Editing an antibody Fv against a DUF2188 domain protein

The target was a small DUF2188 domain-containing protein from Hyphomicrobiales. The site took in one face of a helix, the neighbouring strands and their connecting loop, and loop segments near both ends of the chain.

Target sequence: MTKKPDRTVYQRPADKKWVDRRNDADRGFVHDTQKDAIQSAKEKITNQGGGELTVKGRDGKIRSKDSVGGGNDPNPPKDKEH

Starting Fv: VH: QVQLQESGPGLVAPSQSLSITCTVSGFSLSNYGVNWVRQPPGKGLEWLGMIFGLGTTFYNSALKSRLSISKDNSKSQVFLKMNSLHTDDTARYYCARNRNNAMAYWGQGTTLTVSS VL: DIVLTQSPASLSASVGETVTITCRASGNVYDELAWYQQKQGKSPQLLVYYADNLADGVPSRFSGSGSGTQYSLKINSLQPDDFGSYYCQHNSYDPLTFGGGTKLEIK

Modelled complex:
């Protein structure tokens, strides 16, 4: 069973855009601001049932590592048949 | 119970604009991303774009100049607008809610026909 | 943009057989790959997320596998209700894209 991924927010050096990516990935979702990238990452982590978000500053240094809790989704898809 | 339902004009003339509404229930739009996907008759699925719970949007690269996705959290509605319609935009349009970074819940879709 | 190439485009199989559908990505999608089933006249339904996780309510005879650029959906003990179209889709980075689809016909 594949472990659900943790995410990192960082600034791309070439164009100064902010990226929300999986920790094991070299690409992700591109945003104009760090705030938007953080919010995007937190939503994905929450919606997968929780995980850790690493946020890096413009200098590439880790600013925070936050444990993000999972959302409560009370309505799973209906079972089709046994 | 998570539900999504699309509603739109059905028939629109070329060059006009499309507005389709996705009305949701059983969850808060502030917490979940919603995608728009279309399917021309007899063809495959095409992703149009998405809006995250906090409002950030992403679009299909080829359609980006003609698309706008927005929402009203208090009305539980997501909006798809598309300008400069072509007959090639004839399709069934779906909205779908994310879970686990995938489209876990789908509406039944609404058909748009673009014809003179 | 990632191009997802599904193989085969169509296939026929008998009830009880095992079938495998493949999805090749034009670049690494880092296991951010989902599989959907669409029966004729119906909305798509999620089968698999994160490459190998079954969505809630999906029978265990379905399974996903793969990594990097190569992914597969396997259906064991094919049932009459499994006919329809199958799509892979990546969500590793924007924009999201679907594969071209695989039509499965049951003999």
């Amino acid at each position: 069973m594949t472990k659900k991924p943790d995410r990192t927010v960082y600034q791309r050096p070439a164009d100064k855009k902010w990226v929300d990516r999986r920790n094991d990935a070299d690409r992700g979702f591109v945003h104009d601001t760090q705030k938007d990238a953080i919010q995007s990452a937190k939503e994905k982590i929450t919606n997968q049932g929780g995980g850790e978000l690493t946020v890096k500053g413009r200098d590439g240094k880790i600013r925070s590592k936050d444990s993000v809790g999972g959302g409560n989704d009370p309505n799973p898809p209906k079972d089709k048949e046994h | 119970q998570v539900q999504l339902q699309e509603s739109g004009p059905g028939l629109v003339a070329p060059s006009q604009s499309l507005s389709i509404t996705c009305t949701v229930s059983g969850f808060s739009l502030s917490n979940y991303g919603v995608n728009w996907v279309r399917q021309p008759p007899g063809k495959g699925l095409e992703w149009l774009g998405m809006i995250f719970g906090l409002g950030t949007t992403f679009y299909n690269s080829a359609l980006k100049s003609r698309l706008s996705i927005s929402k009203d959290n208090s009305k539980s509605q997501v909006f798809l607008k598309m300008n400069s319609l072509h007959t090639d935009d004839t399709a069934r349009y779906y909205c779908a809610r994310n879970r686990n970074n995938a489209m876990a819940y789908w509406g039944q879709g609404t058909t748009l026909t673009v014809s003179s | 943009d990632i191009v997802l190439t599904q193989s085969p485009a169509s296939l026929s199989a008998s009830v009880g057989e095992t079938v495998t559908i493949t999805c090749r990505a034009s670049g690494n999608v880092y296991d951010e790959l989902a599989w959907y089933q669409q029966k004729q006249g119906k909305s798509p339904q999620l089968l698999v997320y994160y490459a190998d996780n079954l969505a809630d309510g999906v029978p265990s005879r379905f399974s996903g596998s793969g990594s990097g650029t190569q992914y597969s959906l396997k259906i064991n003990s094919l049932q009459p209700d499994d006919f329809g179209s199958y799509y892979c889709q990546h969500n590793s980075y924007d924009p999201l894209t679907f594969g071209g689809g695989t039509k499965l016909e049951i003999k």

None of these binders was made or assayed, so every structure and binding effect is a prediction. Binder residues are marked HC or LC for the heavy or light chain and are numbered sequentially along each, while unmarked residues belong to the target. A script chose the edits and applied them to the running best, initially the starting Fv.

1. The binder with LC Tyr50His + LC Asn91Phe was predicted to bind less avidly than the running best. LC Tyr50 had rested against Lys4 and Pro5 and hydrogen-bonded to Gln48, whereas histidine only grazed Thr2. LC Phe91 and HC Met50 gained packing against Phe29, but HC Asn100 lost its hydrogen bonds to Lys4 and Asn47. The cost could not be assigned to either edit, and neither was kept.

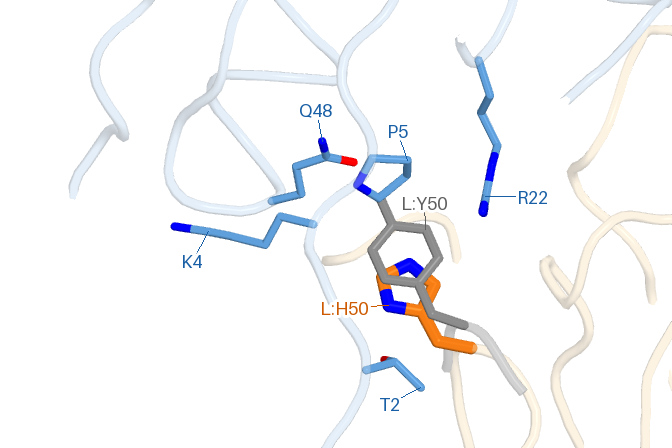
LC Tyr50His with target Thr2, Lys4, Pro5 and Gln48, showing the old side chain in gray, the new one in orange and the target in blue. Dashes in these pictures mark polar contacts in a single prediction; some don't hold up in repeat predictions, and the text doesn't count them.

2. For LC Glu32Leu + LC Ser92Glu, the model gave severely impaired binding. LC Glu32 in CDR-L1 had formed a salt bridge with Arg22, while LC Ser92 in CDR-L3 had only skimmed Arg27, Gly28 and Phe29. The mutant could not be placed reliably on the target and was dropped. Depriving Arg22 of its counter-charge was a plausible cause, though the new glutamate may also have contributed.

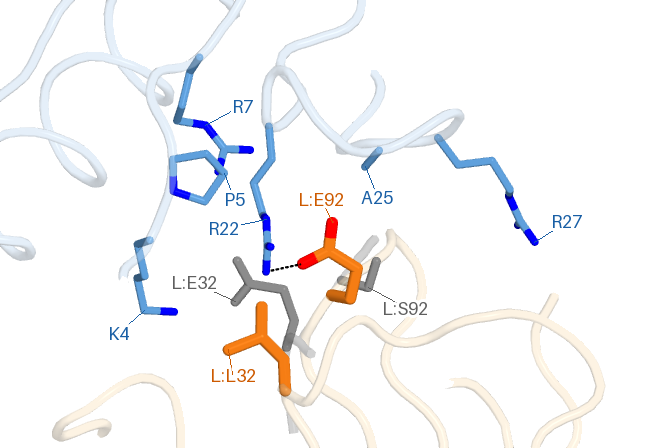
LC Glu32Leu + LC Ser92Glu, with target residues including Arg7, Arg22 and Arg27.

3. As a variant of the running best, HC Asn100Tyr + LC Asp94Asn was a weaker predicted binder and was discarded. In CDR-H3, tyrosine preserved the main-chain hydrogen bond to Asn47 but not the bond to Lys4. In CDR-L3, asparagine stayed against Phe29 but lost the aspartate's bond to the Val30 backbone. HC Asn31 also let go of Asn47. Each edit removed a polar contact, so either could have mattered.

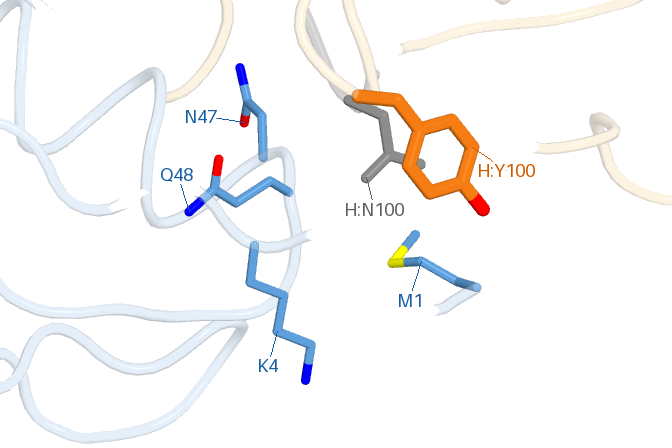
HC Asn100Tyr, with target Met1, Lys4, Asn47 and Gln48.

4. In predicted binding, LC Tyr50Lys left the binder about on par with the running best, which stayed in place. This CDR-L2 lysine gave up the tyrosine's contacts with Lys4, Pro5 and Gln48 and sat near the similarly charged Arg22. HC Asn100 lost its bond to Lys4, while HC Tyr32 gained contact with Asp73. The lost contacts were apparently dispensable or compensated.

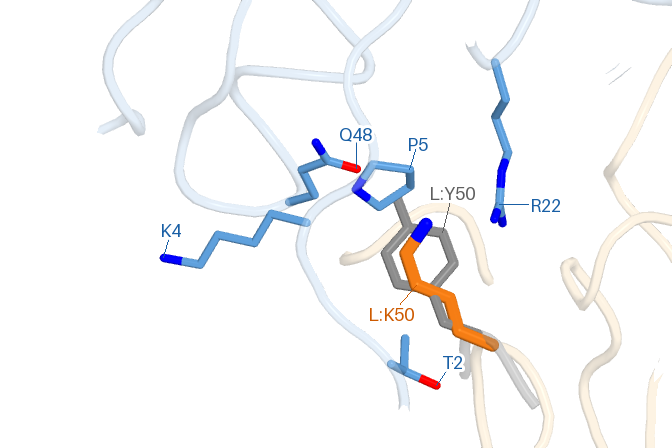
LC Tyr50Lys, with target Lys4, Pro5, Arg22 and Gln48.

5. The binder with HC Asn100Asp was expected to bind less avidly than the running best. Aspartate turned the hydrogen bond with Lys4 into a salt bridge and kept the main-chain bond to Asn47. Elsewhere, however, HC Asn31 lost Asn47, and HC Gln1 and HC Val2 left Asn75. Those losses, or the cost of desolvating a carboxylate, may have outweighed the ion pair. Asparagine was retained.

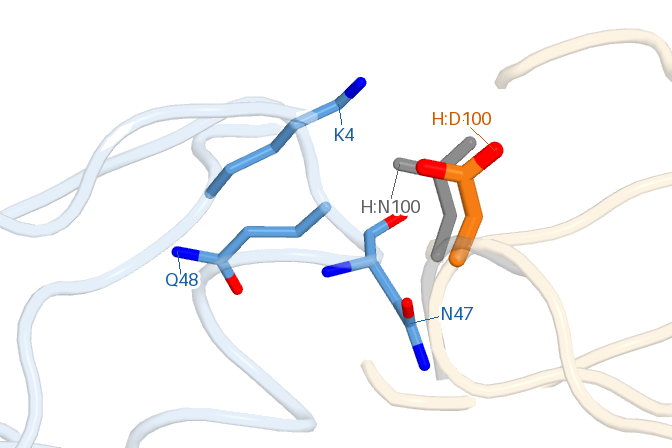
HC Asn100Asp, with target Lys4, Asn47 and Gln48.

6. Modelling HC Arg97Phe gave impaired binding. The arginine, at the base of CDR-H3, had formed a salt bridge with Asp73 in the target's C-terminal loop. Phenylalanine found no lasting partner, and the Fv shifted, losing the HC Asn31 bond to Asn47 and the HC Gln1 and HC Val2 contacts with Asn75. The charge pair probably helped hold that loop, and the edit was dropped.

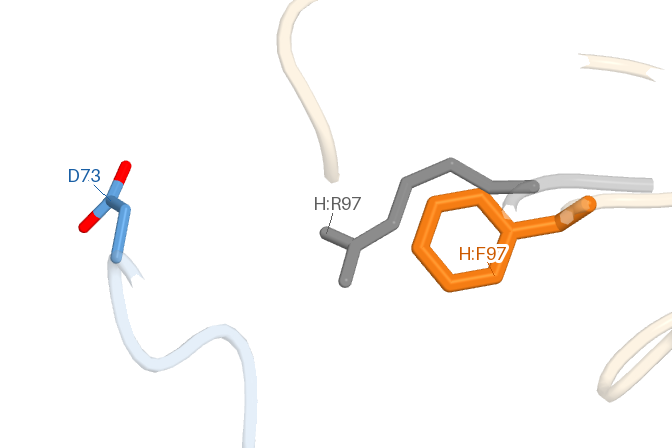
HC Arg97Phe, with target Asp73.

7. The HC Arg97His variant was computed to be a weaker binder than the running best. Histidine, shorter than arginine and mostly uncharged at neutral pH, did not engage Asp73, and the same contacts with Asn47 and Asn75 disappeared. Both replacements pointed to a need for a long, positive side chain, and arginine stayed.

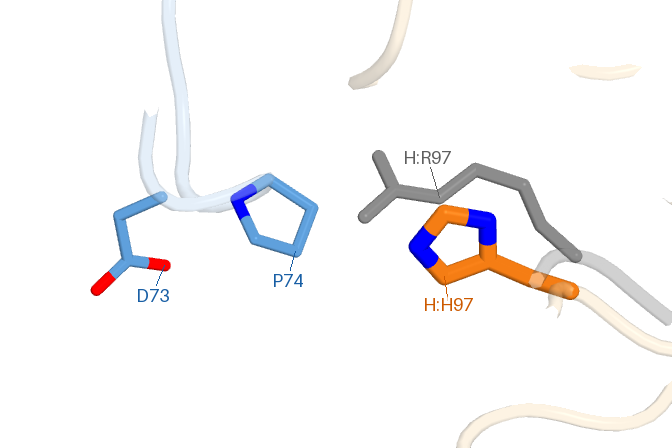
HC Arg97His, with target Asp73 and Pro74.

8. In predicted binding, HC Leu54Ala + HC Met103Ala made the binder far superior to the running best, and both edits were carried forward. In CDR-H2, alanine lay against Gln39 as leucine had, while HC position 103 in CDR-H3 made no persistent target contact with either side chain. HC Asn101 gained packing against Lys44, and the HC Gln1 and HC Val2 contacts with Asn75 vanished, as did that of LC Asp56 with Pro77. These changes did not explain so large a gain. Smaller side chains may have let the loops settle, but neither edit was tried alone.

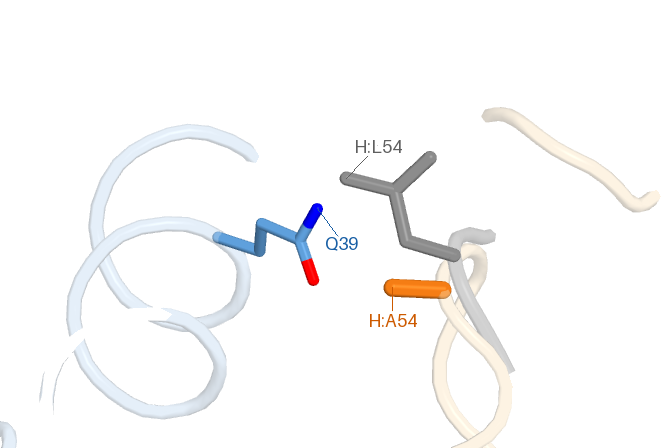
HC Leu54Ala, with target Gln39.

9. The binder with LC Tyr93Ser was predicted to bind about as avidly as the new running best and was not adopted. Serine in CDR-L3 still lay against Arg27 and Gly28 but lacked the tyrosine's hydrogen bond to Arg27. The LC Asn28 backbone bonded to that arginine instead, which may have made up for it.

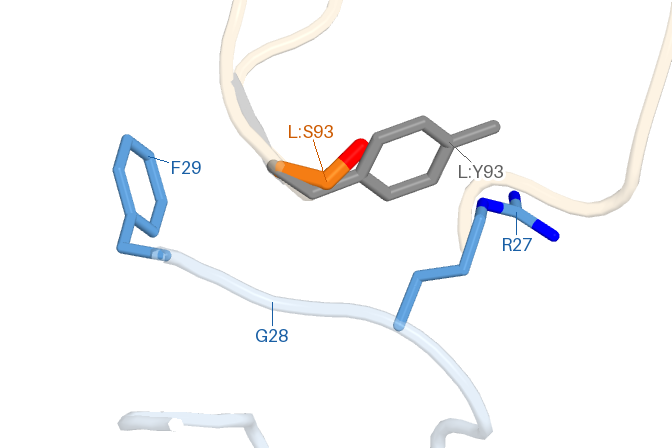
LC Tyr93Ser, with target Arg27, Gly28 and Phe29.

10. The prediction for HC Phe58Leu + HC Arg99Thr was greatly impaired binding. HC Phe58 in CDR-H2 had spanned Phe29, Val30 and His31 along a strand, whereas leucine reached only Phe29. In CDR-H3, threonine touched Pro77 in place of the arginine's salt bridge with Asp73. The HC Asn100 bond to Lys4 also went. Lost aromatic coverage, lost charge or both could have been responsible, and the pair was rejected.

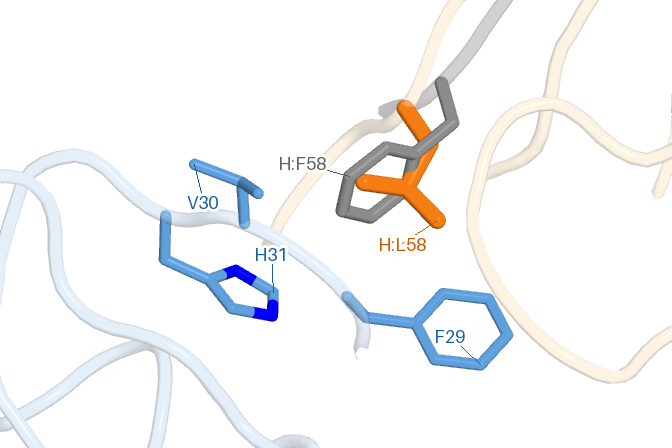
HC Phe58Leu, with target Phe29, Val30 and His31.

11. As a variant of the running best, HC Thr56Ser + LC Asp31Ser was a weaker binder in the model and was set aside. In CDR-H2, serine traded threonine's packing against His31 for a hydrogen bond. In CDR-L1, aspartate had only brushed Arg22, and serine brushed Arg22 and Thr2. The missing methyl group or the loss of negative charge near Arg22 might have accounted for it.

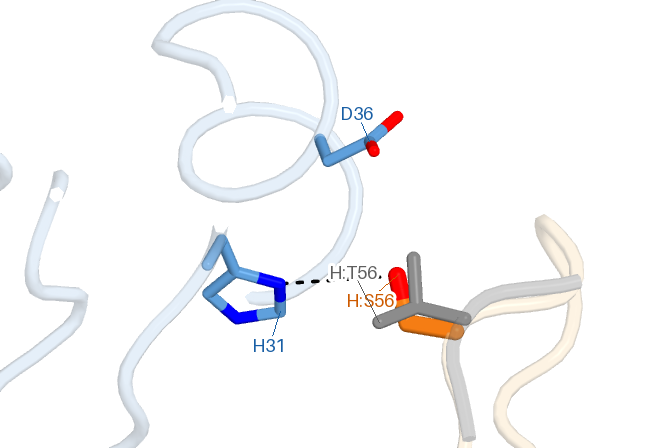
HC Thr56Ser, with target His31 and Asp36.

12. In computed binding, LC Asn53Asp made the binder inferior to the running best, so it was not kept. This CDR-L2 asparagine had leaned on Met1, which aspartate hardly reached. Hydrogen bonds from LC Asp52 to Thr2 and from HC Asn100 to Lys4 were lost, although HC Tyr105 picked up Asp73 and Pro77. Another carboxylate beside LC Asp52 may have unsettled the hold on the target's N-terminus.

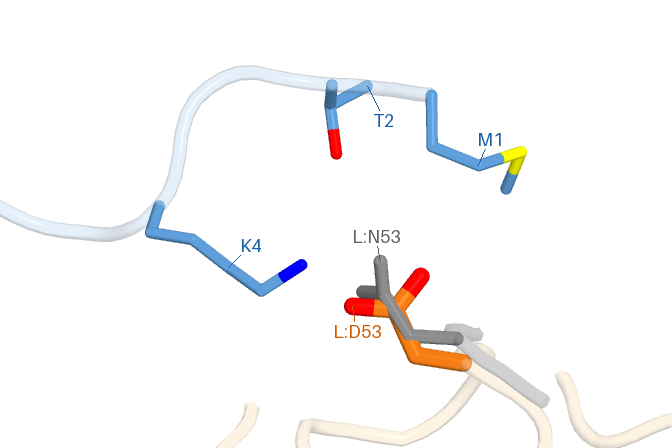
LC Asn53Asp, with target Met1, Thr2 and Lys4.

13. The binder with HC Thr56Ser + HC Asn100Ser was expected to bind far less avidly than the running best and was discarded. HC Ser56 again swapped packing for a hydrogen bond to His31. HC Asn100 had bonded to Lys4 and rested on Gln48, but serine made only glancing contact with Asn47 and Gln48. LC Tyr50 also came off Lys4 and Pro5, and HC Phe58 off Val30. Serine may have been too short at HC position 100, though its effect was not isolated.

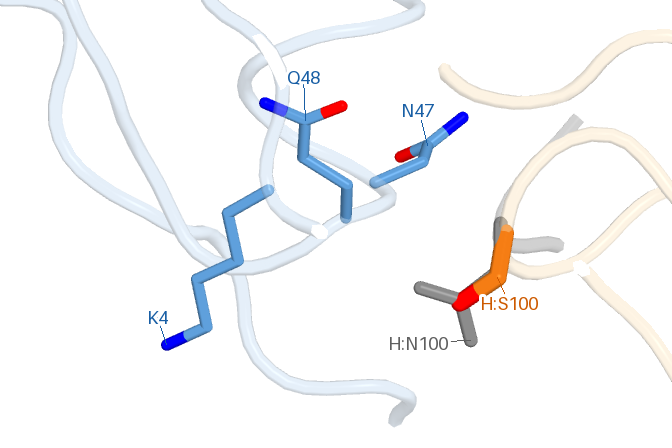
HC Asn100Ser, with target Lys4, Asn47 and Gln48.

14. For LC Asn91Met, the model returned sharply impaired binding, and asparagine stayed. Both side chains made only marginal contact with Phe29, but the nearby LC Asp94 lost its hydrogen bond to the Val30 backbone. Direct contacts at the edited position explained little. A bulkier residue may have distorted CDR-L3, which would also fit the phenylalanine in mutant 1.

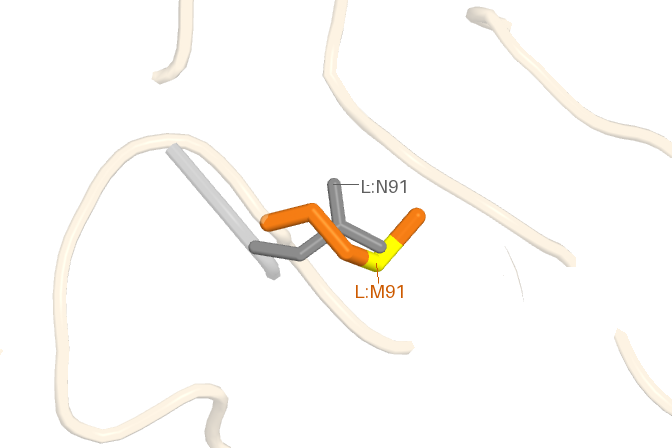
LC Asn91Met, with no target residue near enough to be drawn.

15. The LC Leu96Arg variant was predicted to be a much weaker binder than the running best and was rejected. Leucine in CDR-L3 had formed part of the hydrophobic surround of Phe29. With arginine, no trustworthy binding geometry emerged, so its contacts could not be read. A long, charged side chain was probably hard to accommodate beside that ring.

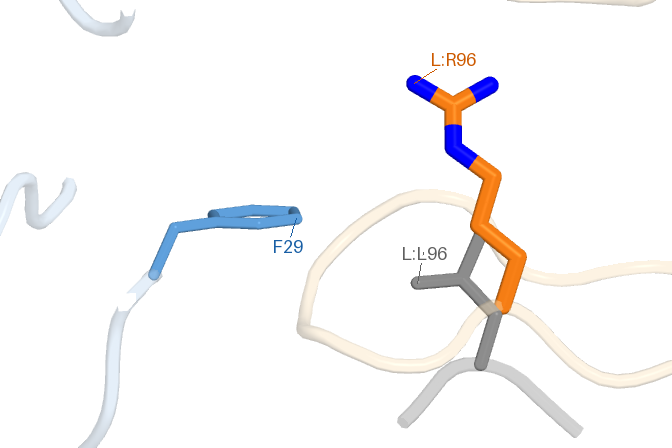
LC Leu96Arg, with target Phe29.

16. In modelled binding, HC Gly33Ala made the binder superior to the running best, and it was carried forward. This CDR-H1 position hydrogen-bonded to Glu43 through its backbone both before and after. Elsewhere, LC Tyr49 gained packing against Lys4, and HC Asn101 left Lys44. The contacts offered no clear explanation, but alanine restricts the backbone more than glycine does and may have steadied the loop against the helix.

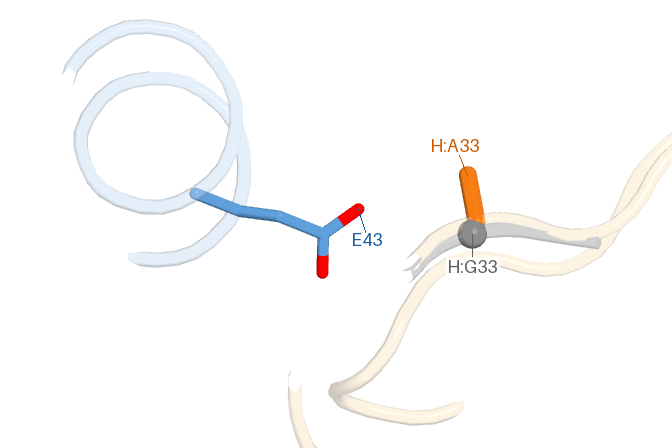
HC Gly33Ala, with target Glu43.

17. The binder with LC Tyr30Leu was predicted to bind less avidly than the updated running best. The CDR-L1 tyrosine had covered Asp24 and Ala25 and hydrogen-bonded to Asp26. Leucine kept the backbone bond to Arg22 but otherwise touched only Ala25. Nearby, contacts with Lys4 gave way to new ones with Lys3, including a salt bridge from LC Asp31. The acidic loop seemed to prefer a ring bearing a hydrogen-bond donor, and tyrosine was retained.

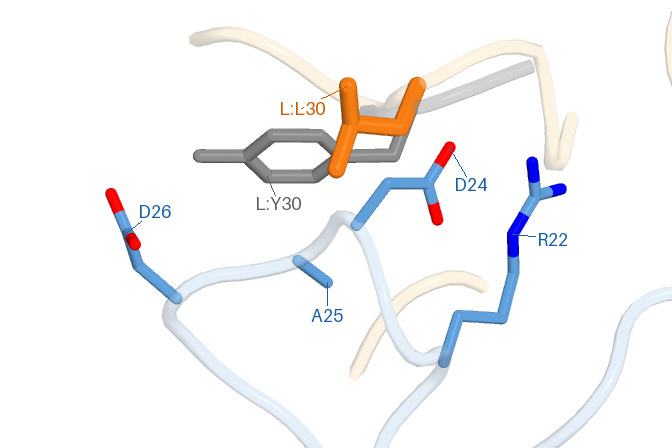
LC Tyr30Leu, with target Arg22, Asp24, Ala25 and Asp26.

18. Modelling LC Tyr30Leu + LC Asp94Asn gave severely impaired binding, and neither edit was kept. Leucine reached both Asp24 and Ala25 this time but still could not bond to Asp26. LC Asn94 stayed against Phe29 and, as in mutant 3, lost the bond to the Val30 backbone. The drop exceeded that for leucine alone, suggesting that the LC Asp94 carboxylate mattered, probably as a hydrogen-bond acceptor.

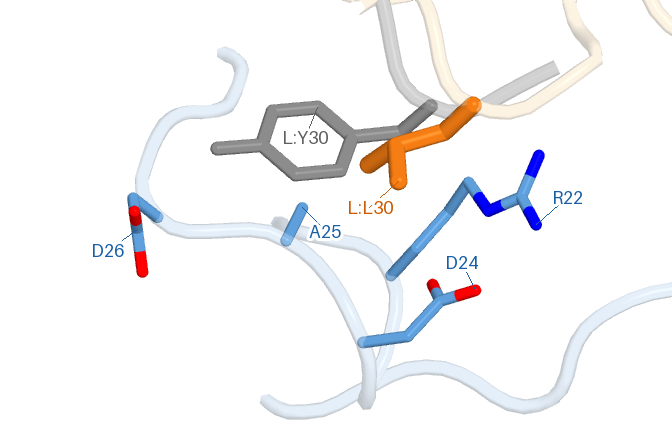
LC Tyr30Leu in the double mutant, with target Arg22, Asp24, Ala25 and Asp26.

The best design overall was mutant 16, which differed from the start by HC Gly33Ala + HC Leu54Ala + HC Met103Ala. It was predicted to bind far better than the starting Fv, and its interface was modelled with confidence.

Final Fv: VH: QVQLQESGPGLVAPSQSLSITCTVSGFSLSNYAVNWVRQPPGKGLEWLGMIFGAGTTFYNSALKSRLSISKDNSKSQVFLKMNSLHTDDTARYYCARNRNNAAAYWGQGTTLTVSS VL: DIVLTQSPASLSASVGETVTITCRASGNVYDELAWYQQKQGKSPQLLVYYADNLADGVPSRFSGSGSGTQYSLKINSLQPDDFGSYYCQHNSYDPLTFGGGTKLEIK

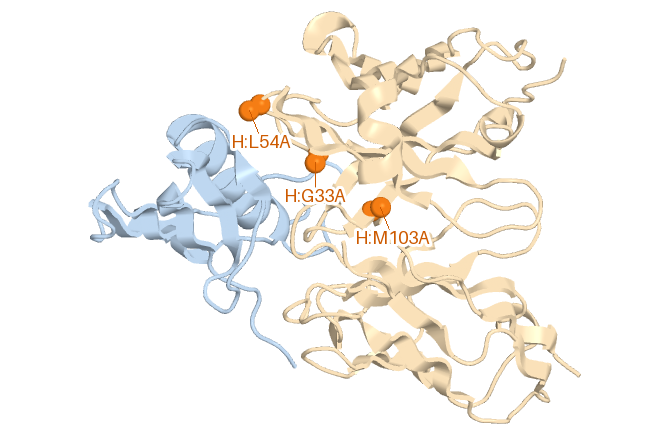
The whole final complex, with the target in pale blue, the binder in pale orange and the side chains that differ from the start as orange spheres.

The predictions favored a binder that surrounded Phe29 with hydrophobic side chains, namely HC Phe52, HC Phe58 and LC Leu96. Around that centre they favored matching charges, with HC Arg97 and probably HC Arg99 facing Asp73, and probably LC Glu32 facing Arg22. The preferred polar partners were LC Tyr30 for Asp26, LC Asp94 for the Val30 backbone and a neutral asparagine at HC position 100 beside Lys4, Asn47 and Gln48.

Along the helix, where the binder's backbone made the hydrogen bonds, small residues did well: alanine at HC position 33, and at HC position 54 when paired with HC Ala103. LC positions 50 and 93 tolerated lysine and serine, respectively, without gain. The predictions argued against bulk at LC position 91, a positive charge at LC position 96 and new carboxylates at HC position 100 or LC position 53, even where an edit added a salt bridge.